Our target was the addiction module toxin RelE from Flavobacterium, or possibly one domain of it: MNYKVTVHENFKKELKPLAKKFPSLKSDIQYLLDNIEKELALSTDLGDGFRKINLKIKSKGKGSSGGGRIITYETIIEVNQKEILLSSIYNKTDFDAIDLSILKKNLRL

And we started from this 68-residue minibinder: MTNEELLALKEKQLDYYEARLNDLKDKYAEPSDEEMEEMKKMARIVFRLLGIVERLQAIVKAEKAAAQ

This is the structural model for those sequences.
Amino acid sequence: MNYKVTVHENFKKELKPLAKKFPSLKSDIQYLLDNIEKELALSTDLGDGFRKINLKIKSKGKGSSGGGRIITYETIIEVNQKEILLSSIYNKTDFDAIDLSILKKNLRL
Amino acid sequence: MTNEELLALKEKQLDYYEARLNDLKDKYAEPSDEEMEEMKKMARIVFRLLGIVERLQAIVKAEKAAAQ
């Protein structure tokens, strides 16, 4: 299975302030993407092609409550190829729960 | 036990199991089906605890707002 990863403008907008707050964040995301098949297998299905992935933010340190979350949107391009759209990112302690209807509107999916 | 104290307890449990999941991810770089299933079981615990933490965060926030 081959994965094509693309980044939505909403994800870029959300990433910017988090990356200033957590210096390791961009490298943490790259590590996740280098292991995307395994990470998707460990993610939770939100329905309608969306998944939630647990993101370890190394710069939050031990003992802090929580890591980050990435929301992806998945489409099948061909039998052996999937497109994974990085749709949203957030720090889990800064967000009570994802509202999928609001996210769909923001993504114009 | 107050809801704030319970939240702190559940946050510690979540941190523990997230660390366990991350350790398994490092240990099983190219996992077998059995190793993958072990990681999936840990991931399910993590996501269940996350749901509990999210609900408690909402309750504690509402209690603090009501106390003002």

Let's walk across the site. At one end, the target presented Lys38, Glu39 and Leu42, with Thr44 nearby. Elsewhere it offered the basic residues Lys52, Lys56, Arg69 and Lys92, and loops carrying Ser65 and Asp96.

The binder met this surface with two helices and their connecting loop. On its first helix, Glu18 formed salt bridges with the target's Arg69 and Lys92. On its second, Met36 and Met39 rested against the target's Leu42, Phe47 against Thr44, and Leu50 against Arg69.

Nothing here was tested at the bench; the structures and all effects on binding were predicted computationally. Each trial mutated the best binder so far, which I'll call the template, and was compared with it.

## Trial 1: A29P and L50D

We began with A29P and L50D, and the predicted effect was strongly positive. Where Leu50 had merely leaned on the target's Arg69, Asp50 formed salt bridges with both Arg69 and Lys52. A carboxylate plausibly suited those positive charges better than a hydrocarbon did. In the binder's loop, Pro29 made a backbone hydrogen bond to the target's Lys38, which alanine had only grazed. Either mutation could have contributed, and both went into the new template.

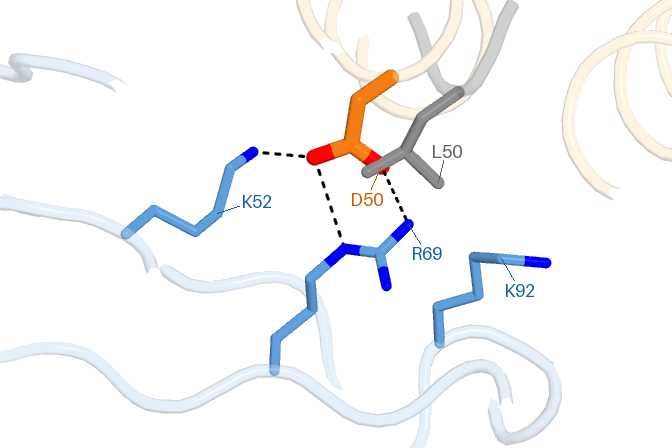
L50D beside the target's Lys52, Arg69 and Lys92, with the old side chain gray, the new one orange and target residues blue. Here and below, any dashes link polar atoms that lie close in one sampled model; the text counts only contacts that most of the models share.

## Trial 2: R20E and D50N

R20E with D50N had a strongly negative predicted effect. Binder position 20 made no lasting contact before or after. Asn50 hydrogen-bonded to the target's Lys52, but the aspartate's salt bridges were gone. Asparagine is nearly the same shape as aspartate, so the missing charge was the likely problem.

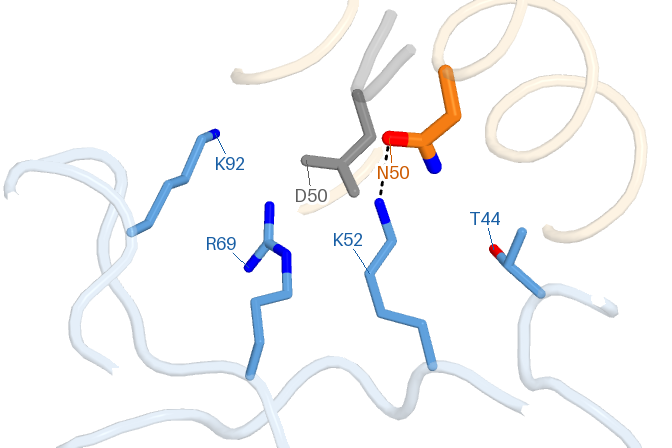
D50N with the target's Thr44, Lys52, Arg69 and Lys92.

## Trial 3: A19S and D50Y

For A19S and D50Y, the prediction was strongly negative. Binder residue 19 only skimmed the target either way. Tyr50 lay against the target's Thr44, Leu46 and Lys52, but that packing apparently could not replace the charge pairing. Some first-helix contacts also rearranged.

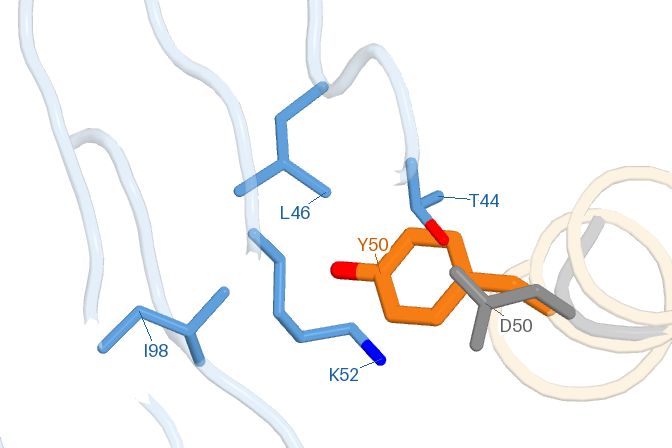
D50Y near the target's Thr44, Leu46 and Lys52, with the old binder laid onto the new pose.

## Trial 4: Y28P and D50Y

Pairing Y28P with D50Y gave a large negative predicted effect. The variant could not be placed reliably, so we know only what was at stake: Asp50's salt bridges and the backbone hydrogen bond from binder Tyr28 to the target's Lys38.

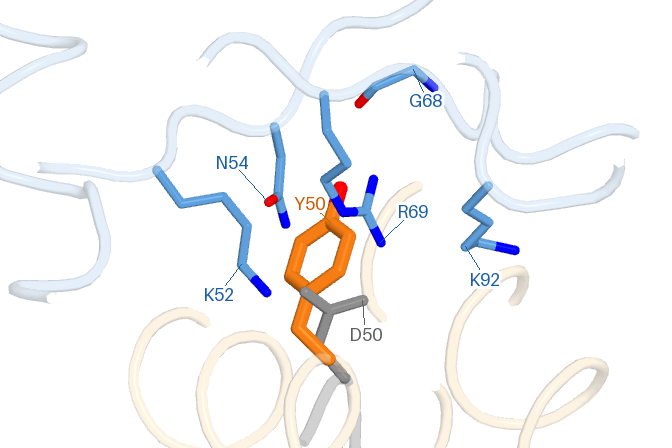
D50Y laid onto the template's pose, near the target's Lys52, Asn54 and Arg69.

## Trial 5: A19Y and E54Y

Next came A19Y and E54Y, whose predicted effect was negative. The binder's Tyr19 found no steady partner. Its Glu54 had formed a salt bridge with the target's Lys52, whereas Tyr54 rested on Ala97, probably a poor exchange. Backbone hydrogen bonds from binder Lys25 and Tyr28 to the target's Lys38 also disappeared.

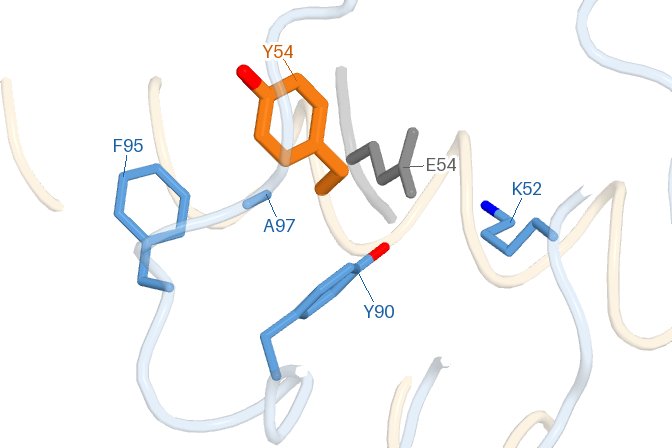
E54Y with the target's Lys52, Tyr90, Phe95 and Ala97.

## Trial 6: L7F and D50A

The predicted effect of L7F plus D50A was strongly negative. Binder position 7 stayed off the interface, while Ala50 scarcely reached the target's Arg69. No other contacts changed, which makes the lost salt bridges a particularly persuasive explanation.

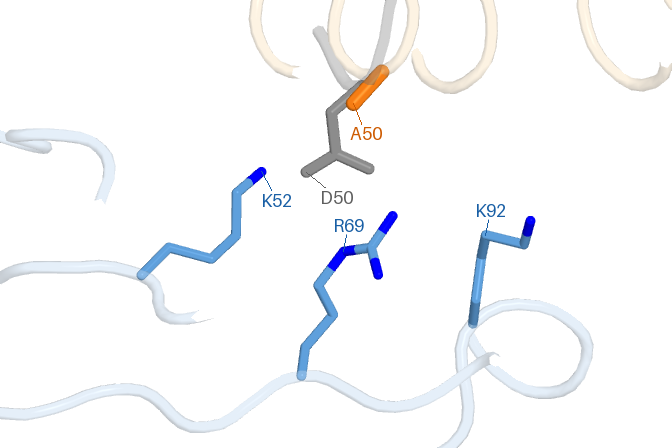
D50A facing the target's Lys52, Arg69 and Lys92.

## Trial 7: M39F and F47Y

M39F and F47Y came out negative in the prediction. Phe39 still met the target's Leu42, and Tyr47 still met its Thr44. However, binder Lys25 and Tyr28 lost their backbone hydrogen bonds to the target's Lys38. Perhaps the added bulk nudged that end of the binder away.

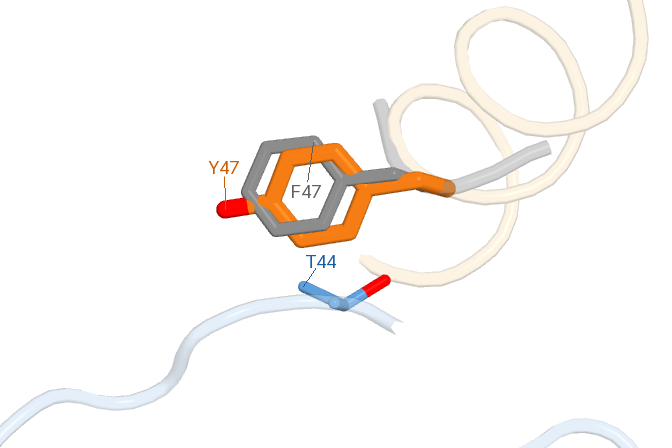
F47Y beside the target's Thr44.

## Trial 8: L14D and F47Y

With L14D and F47Y, the predicted effect was strongly negative. In the template, Leu14 had lain against the target's Lys92, and Phe47 against Thr44. The variant had no trustworthy placement. Lysine's long carbon chain can make a good partner for leucine, so aspartate may have removed useful packing, though we cannot separate the mutations.

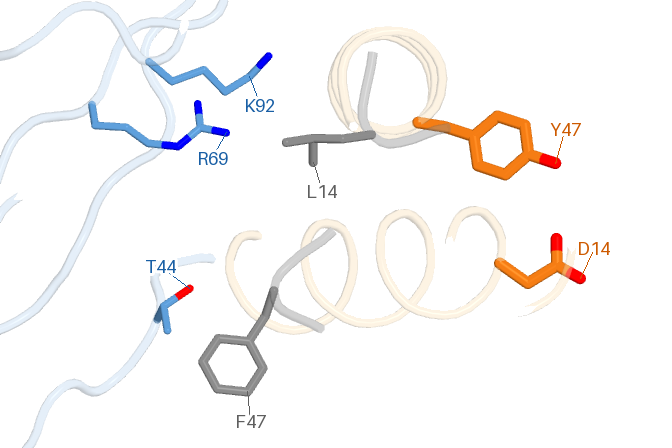
F47Y and L14D laid onto the template's pose, with the target's Thr44, Arg69 and Lys92.

## Trial 9: V46S and F47L

V46S together with F47L produced a strongly negative prediction. Ser46, like valine, just brushed the target's Asn54, and Leu47 kept the contact with Thr44. Binder Lys25 and Tyr28 again lost their backbone bonds to the target's Lys38, but the contacts did not explain so large a drop.

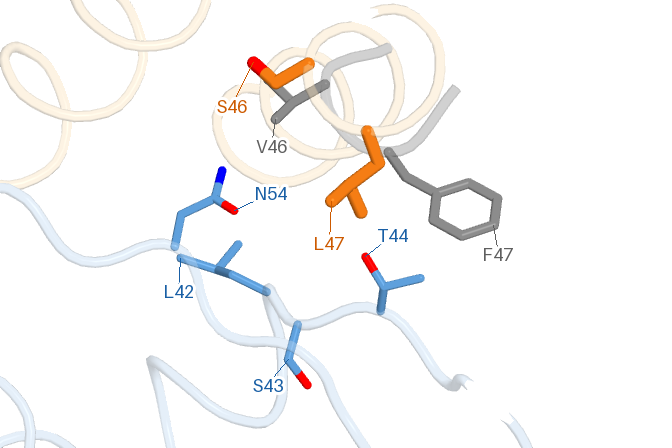
F47L and V46S with the target's Leu42, Ser43, Thr44 and Asn54.

## Trial 10: A19H and Q57H

A19H and Q57H were about neutral in predicted effect. Both original residues had hardly reached the target. Now His19 hydrogen-bonded to the backbone of the target's Ser64, and His57 rested on its Asp96. Notice that extra contacts need not improve a design. The template stayed.

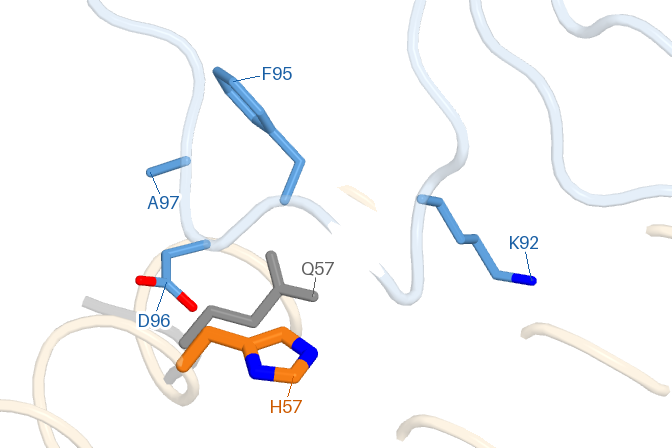
Q57H near the target's Lys92, Phe95, Asp96 and Ala97.

## Trial 11: M39Y and E54D

For M39Y with E54D, the predicted effect was large and negative. Tyr39 stayed on the target's Leu42. Asp54 kept the bridge to the target's Lys52 and, along with binder Asp50, gained one to Lys92. Against that, binder Lys25 and Tyr28 lost their backbone bonds to the target's Lys38. The larger ring or the shorter acid may have shifted the fit.

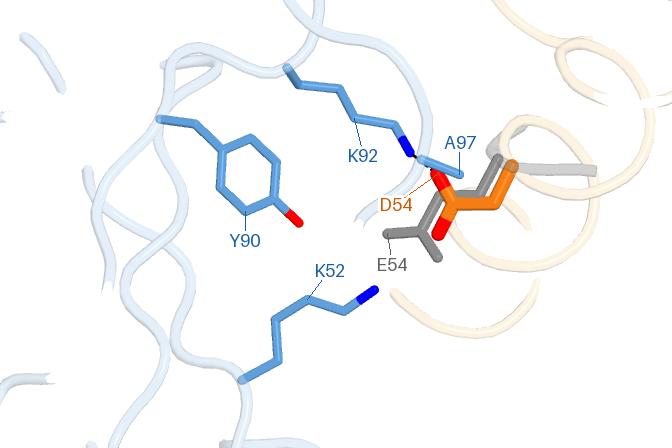
E54D with the target's Lys52, Tyr90, Lys92 and Ala97.

## Trial 12: N22R and D50R

N22R and D50R followed, with a strongly negative predicted effect. The binder's Asn22 had touched the target's Lys56 and hydrogen-bonded to the backbone of Ser65. No dependable pose emerged, but replacing Asp50 with a positive charge opposite the target's Lys52 and Arg69 would be expected to cause repulsion.

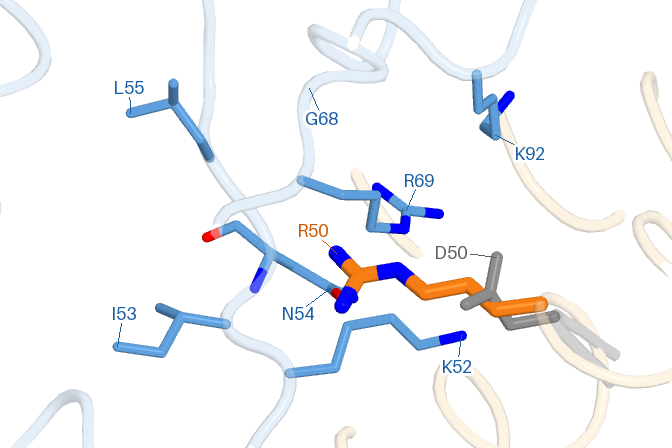
D50R laid onto the template's pose, among the target's Lys52, Asn54, Arg69 and Lys92.

## Trial 13: M39L and F47I

The predicted effect of M39L and F47I was positive. The partners stayed the same: Leu39 on the target's Leu42, and Ile47 on its Thr44. Binder Lys25 lost its backbone bond to the target's Lys38, while Tyr28 kept its own. Compact aliphatic side chains may have fitted better, although the contacts alone did not explain the gain. Both mutations were carried into the template.

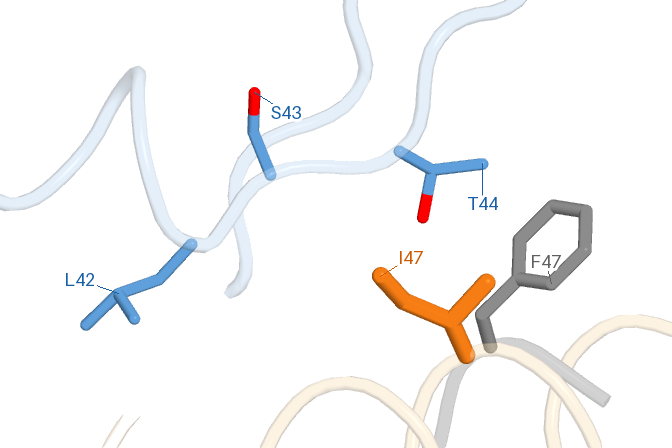
F47I beside the target's Leu42, Ser43 and Thr44.

## Trial 14: E18M and K40F

Combining E18M and K40F gave a strongly negative prediction. The binder's Glu18 had bridged to the target's Arg69 and hydrogen-bonded to Asn54, whereas binder Lys40 had only grazed the target's Leu42. The variant's position was uncertain, but losing the glutamate seemed the likelier cause.

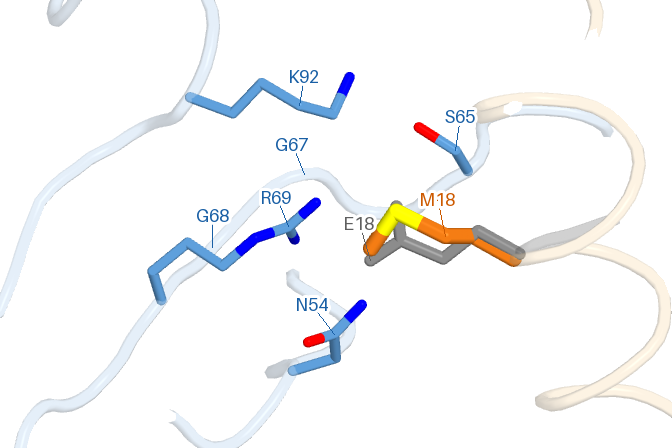
E18M laid onto the template's pose, near the target's Asn54, Ser65 and Arg69.

## Trial 15: D26M and D50P

D26M with D50P had a large negative predicted effect. The binder's Asp26 had been peripheral. Proline at binder position 50 removed the acid that paired with the target's Lys52 and Arg69, and may also have distorted the helix. No reliable complex was available to check this.

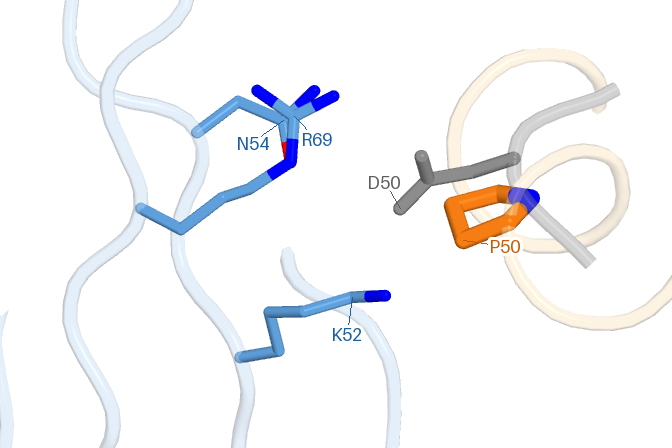
D50P laid onto the template's pose, with the target's Lys52, Asn54 and Arg69.

## Trial 16: V46T and Q57R

For V46T and Q57R, the prediction was essentially neutral. Thr46 remained at the fringe of the target's Asn54. Arg57 kept glutamine's contact with the target's Asp96 and added hydrogen bonds to the backbone of Lys92 and Phe95. Exposed bonds compete with water, which may explain why they added so little. Neither mutation was kept.

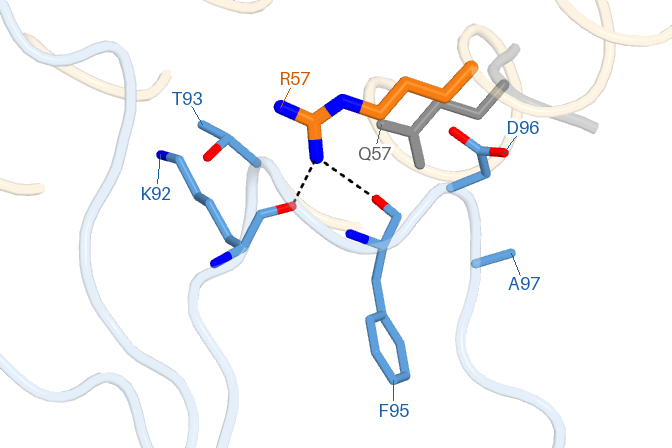
Q57R with the target's Lys92, Phe95 and Asp96.

## Trial 17: E18M and M36Q

E18M and M36Q were strongly negative in predicted effect. This pair removed Glu18's carboxylate and put a polar group where binder Met36 had nestled against the target's Lys38 and Leu42. Either could have hurt, and the new contacts could not be established.

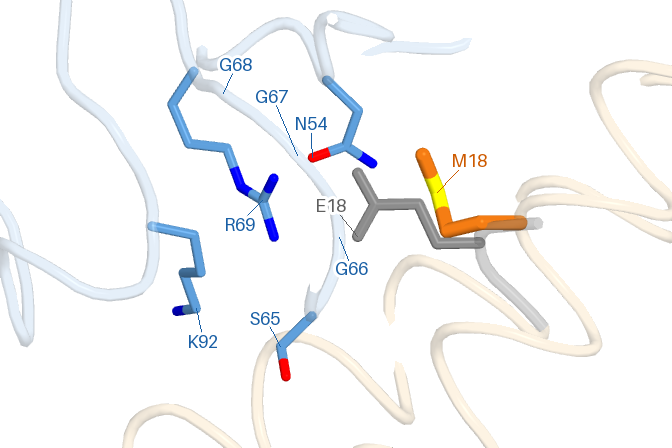
E18M with the target's Asn54, Ser65, Arg69 and Lys92.

## Trial 18: E18G and M36E

With E18G and M36E, the prediction was again strongly negative. Glycine left no side chain to reach the target's Asn54 or Arg69, and it tends to weaken helices. Glu36 put a charge where methionine had covered the target's Leu42. Without a credible pose, these remained possible explanations.

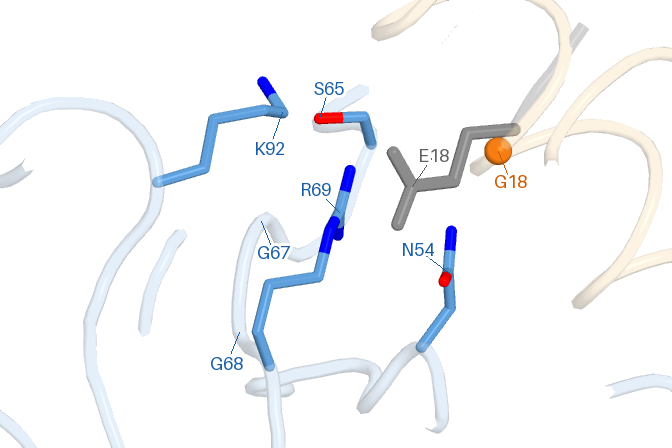
E18G laid onto the template's pose, near the target's Asn54, Ser65 and Arg69.

## Trial 19: E18Y and D26W

E18Y and D26W had a negative predicted effect. Tyr18 lay against the target's Asn54 and Lys56 and hydrogen-bonded to the Lys56 backbone, perhaps partly offsetting the lost bridge to Arg69. Binder Trp26 made no lasting contact, and Leu14 and Asp15 let go of the target's Lys92. The template was retained.

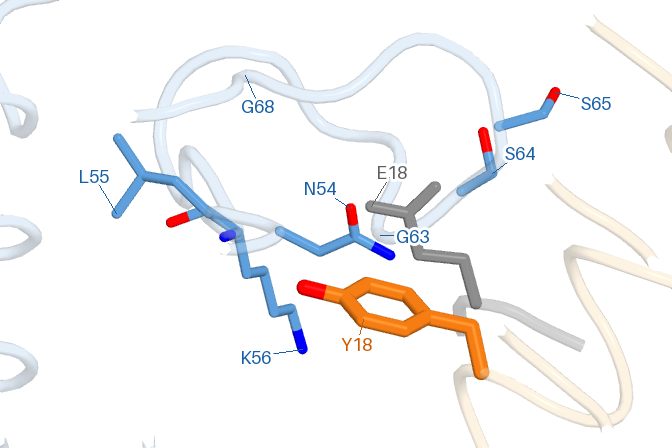
E18Y with the target's Asn54, Lys56, Ser64 and Ser65.

## The resulting design

The best design came from trial 13 and carried A29P, M39L, F47I and L50D: MTNEELLALKEKQLDYYEARLNDLKDKYPEPSDEEMEELKKMARIVIRLDGIVERLQAIVKAEKAAAQ

Relative to the start, the combined predicted effect was strongly positive, and the interface was modelled with confidence.

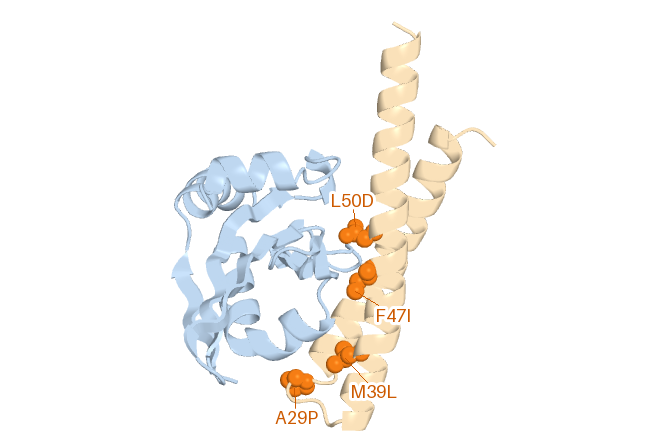
The whole final complex, with the target pale blue, the binder pale orange and side chains that differ from the start as orange spheres.

So what did this target want? Above all, the predictions favored acids facing its basic residues: binder Asp50 for the target's Lys52 and Arg69, Glu18 for its Arg69 and Asn54, and Glu54 for its Lys52. Every variant replacing one of these fared worse, although each carried a second mutation.

They also favored moderately sized hydrophobic side chains, with binder Met36 and Leu39 on the target's Leu42, Ile47 on its Thr44, and Leu14 on its Lys92. In the binder's loop, Tyr28 and Pro29 held the target's Lys38 through backbone hydrogen bonds. Extra hydrogen bonds from binder positions 19 and 57 brought no clear benefit.

What the predictions argued against in the binder was an aromatic ring at 39, a polar residue at 14 or 36, and tyrosine or leucine at 47, at least in the pairs tried. Most consistently, they argued against giving up the negative charge at 18 or 50.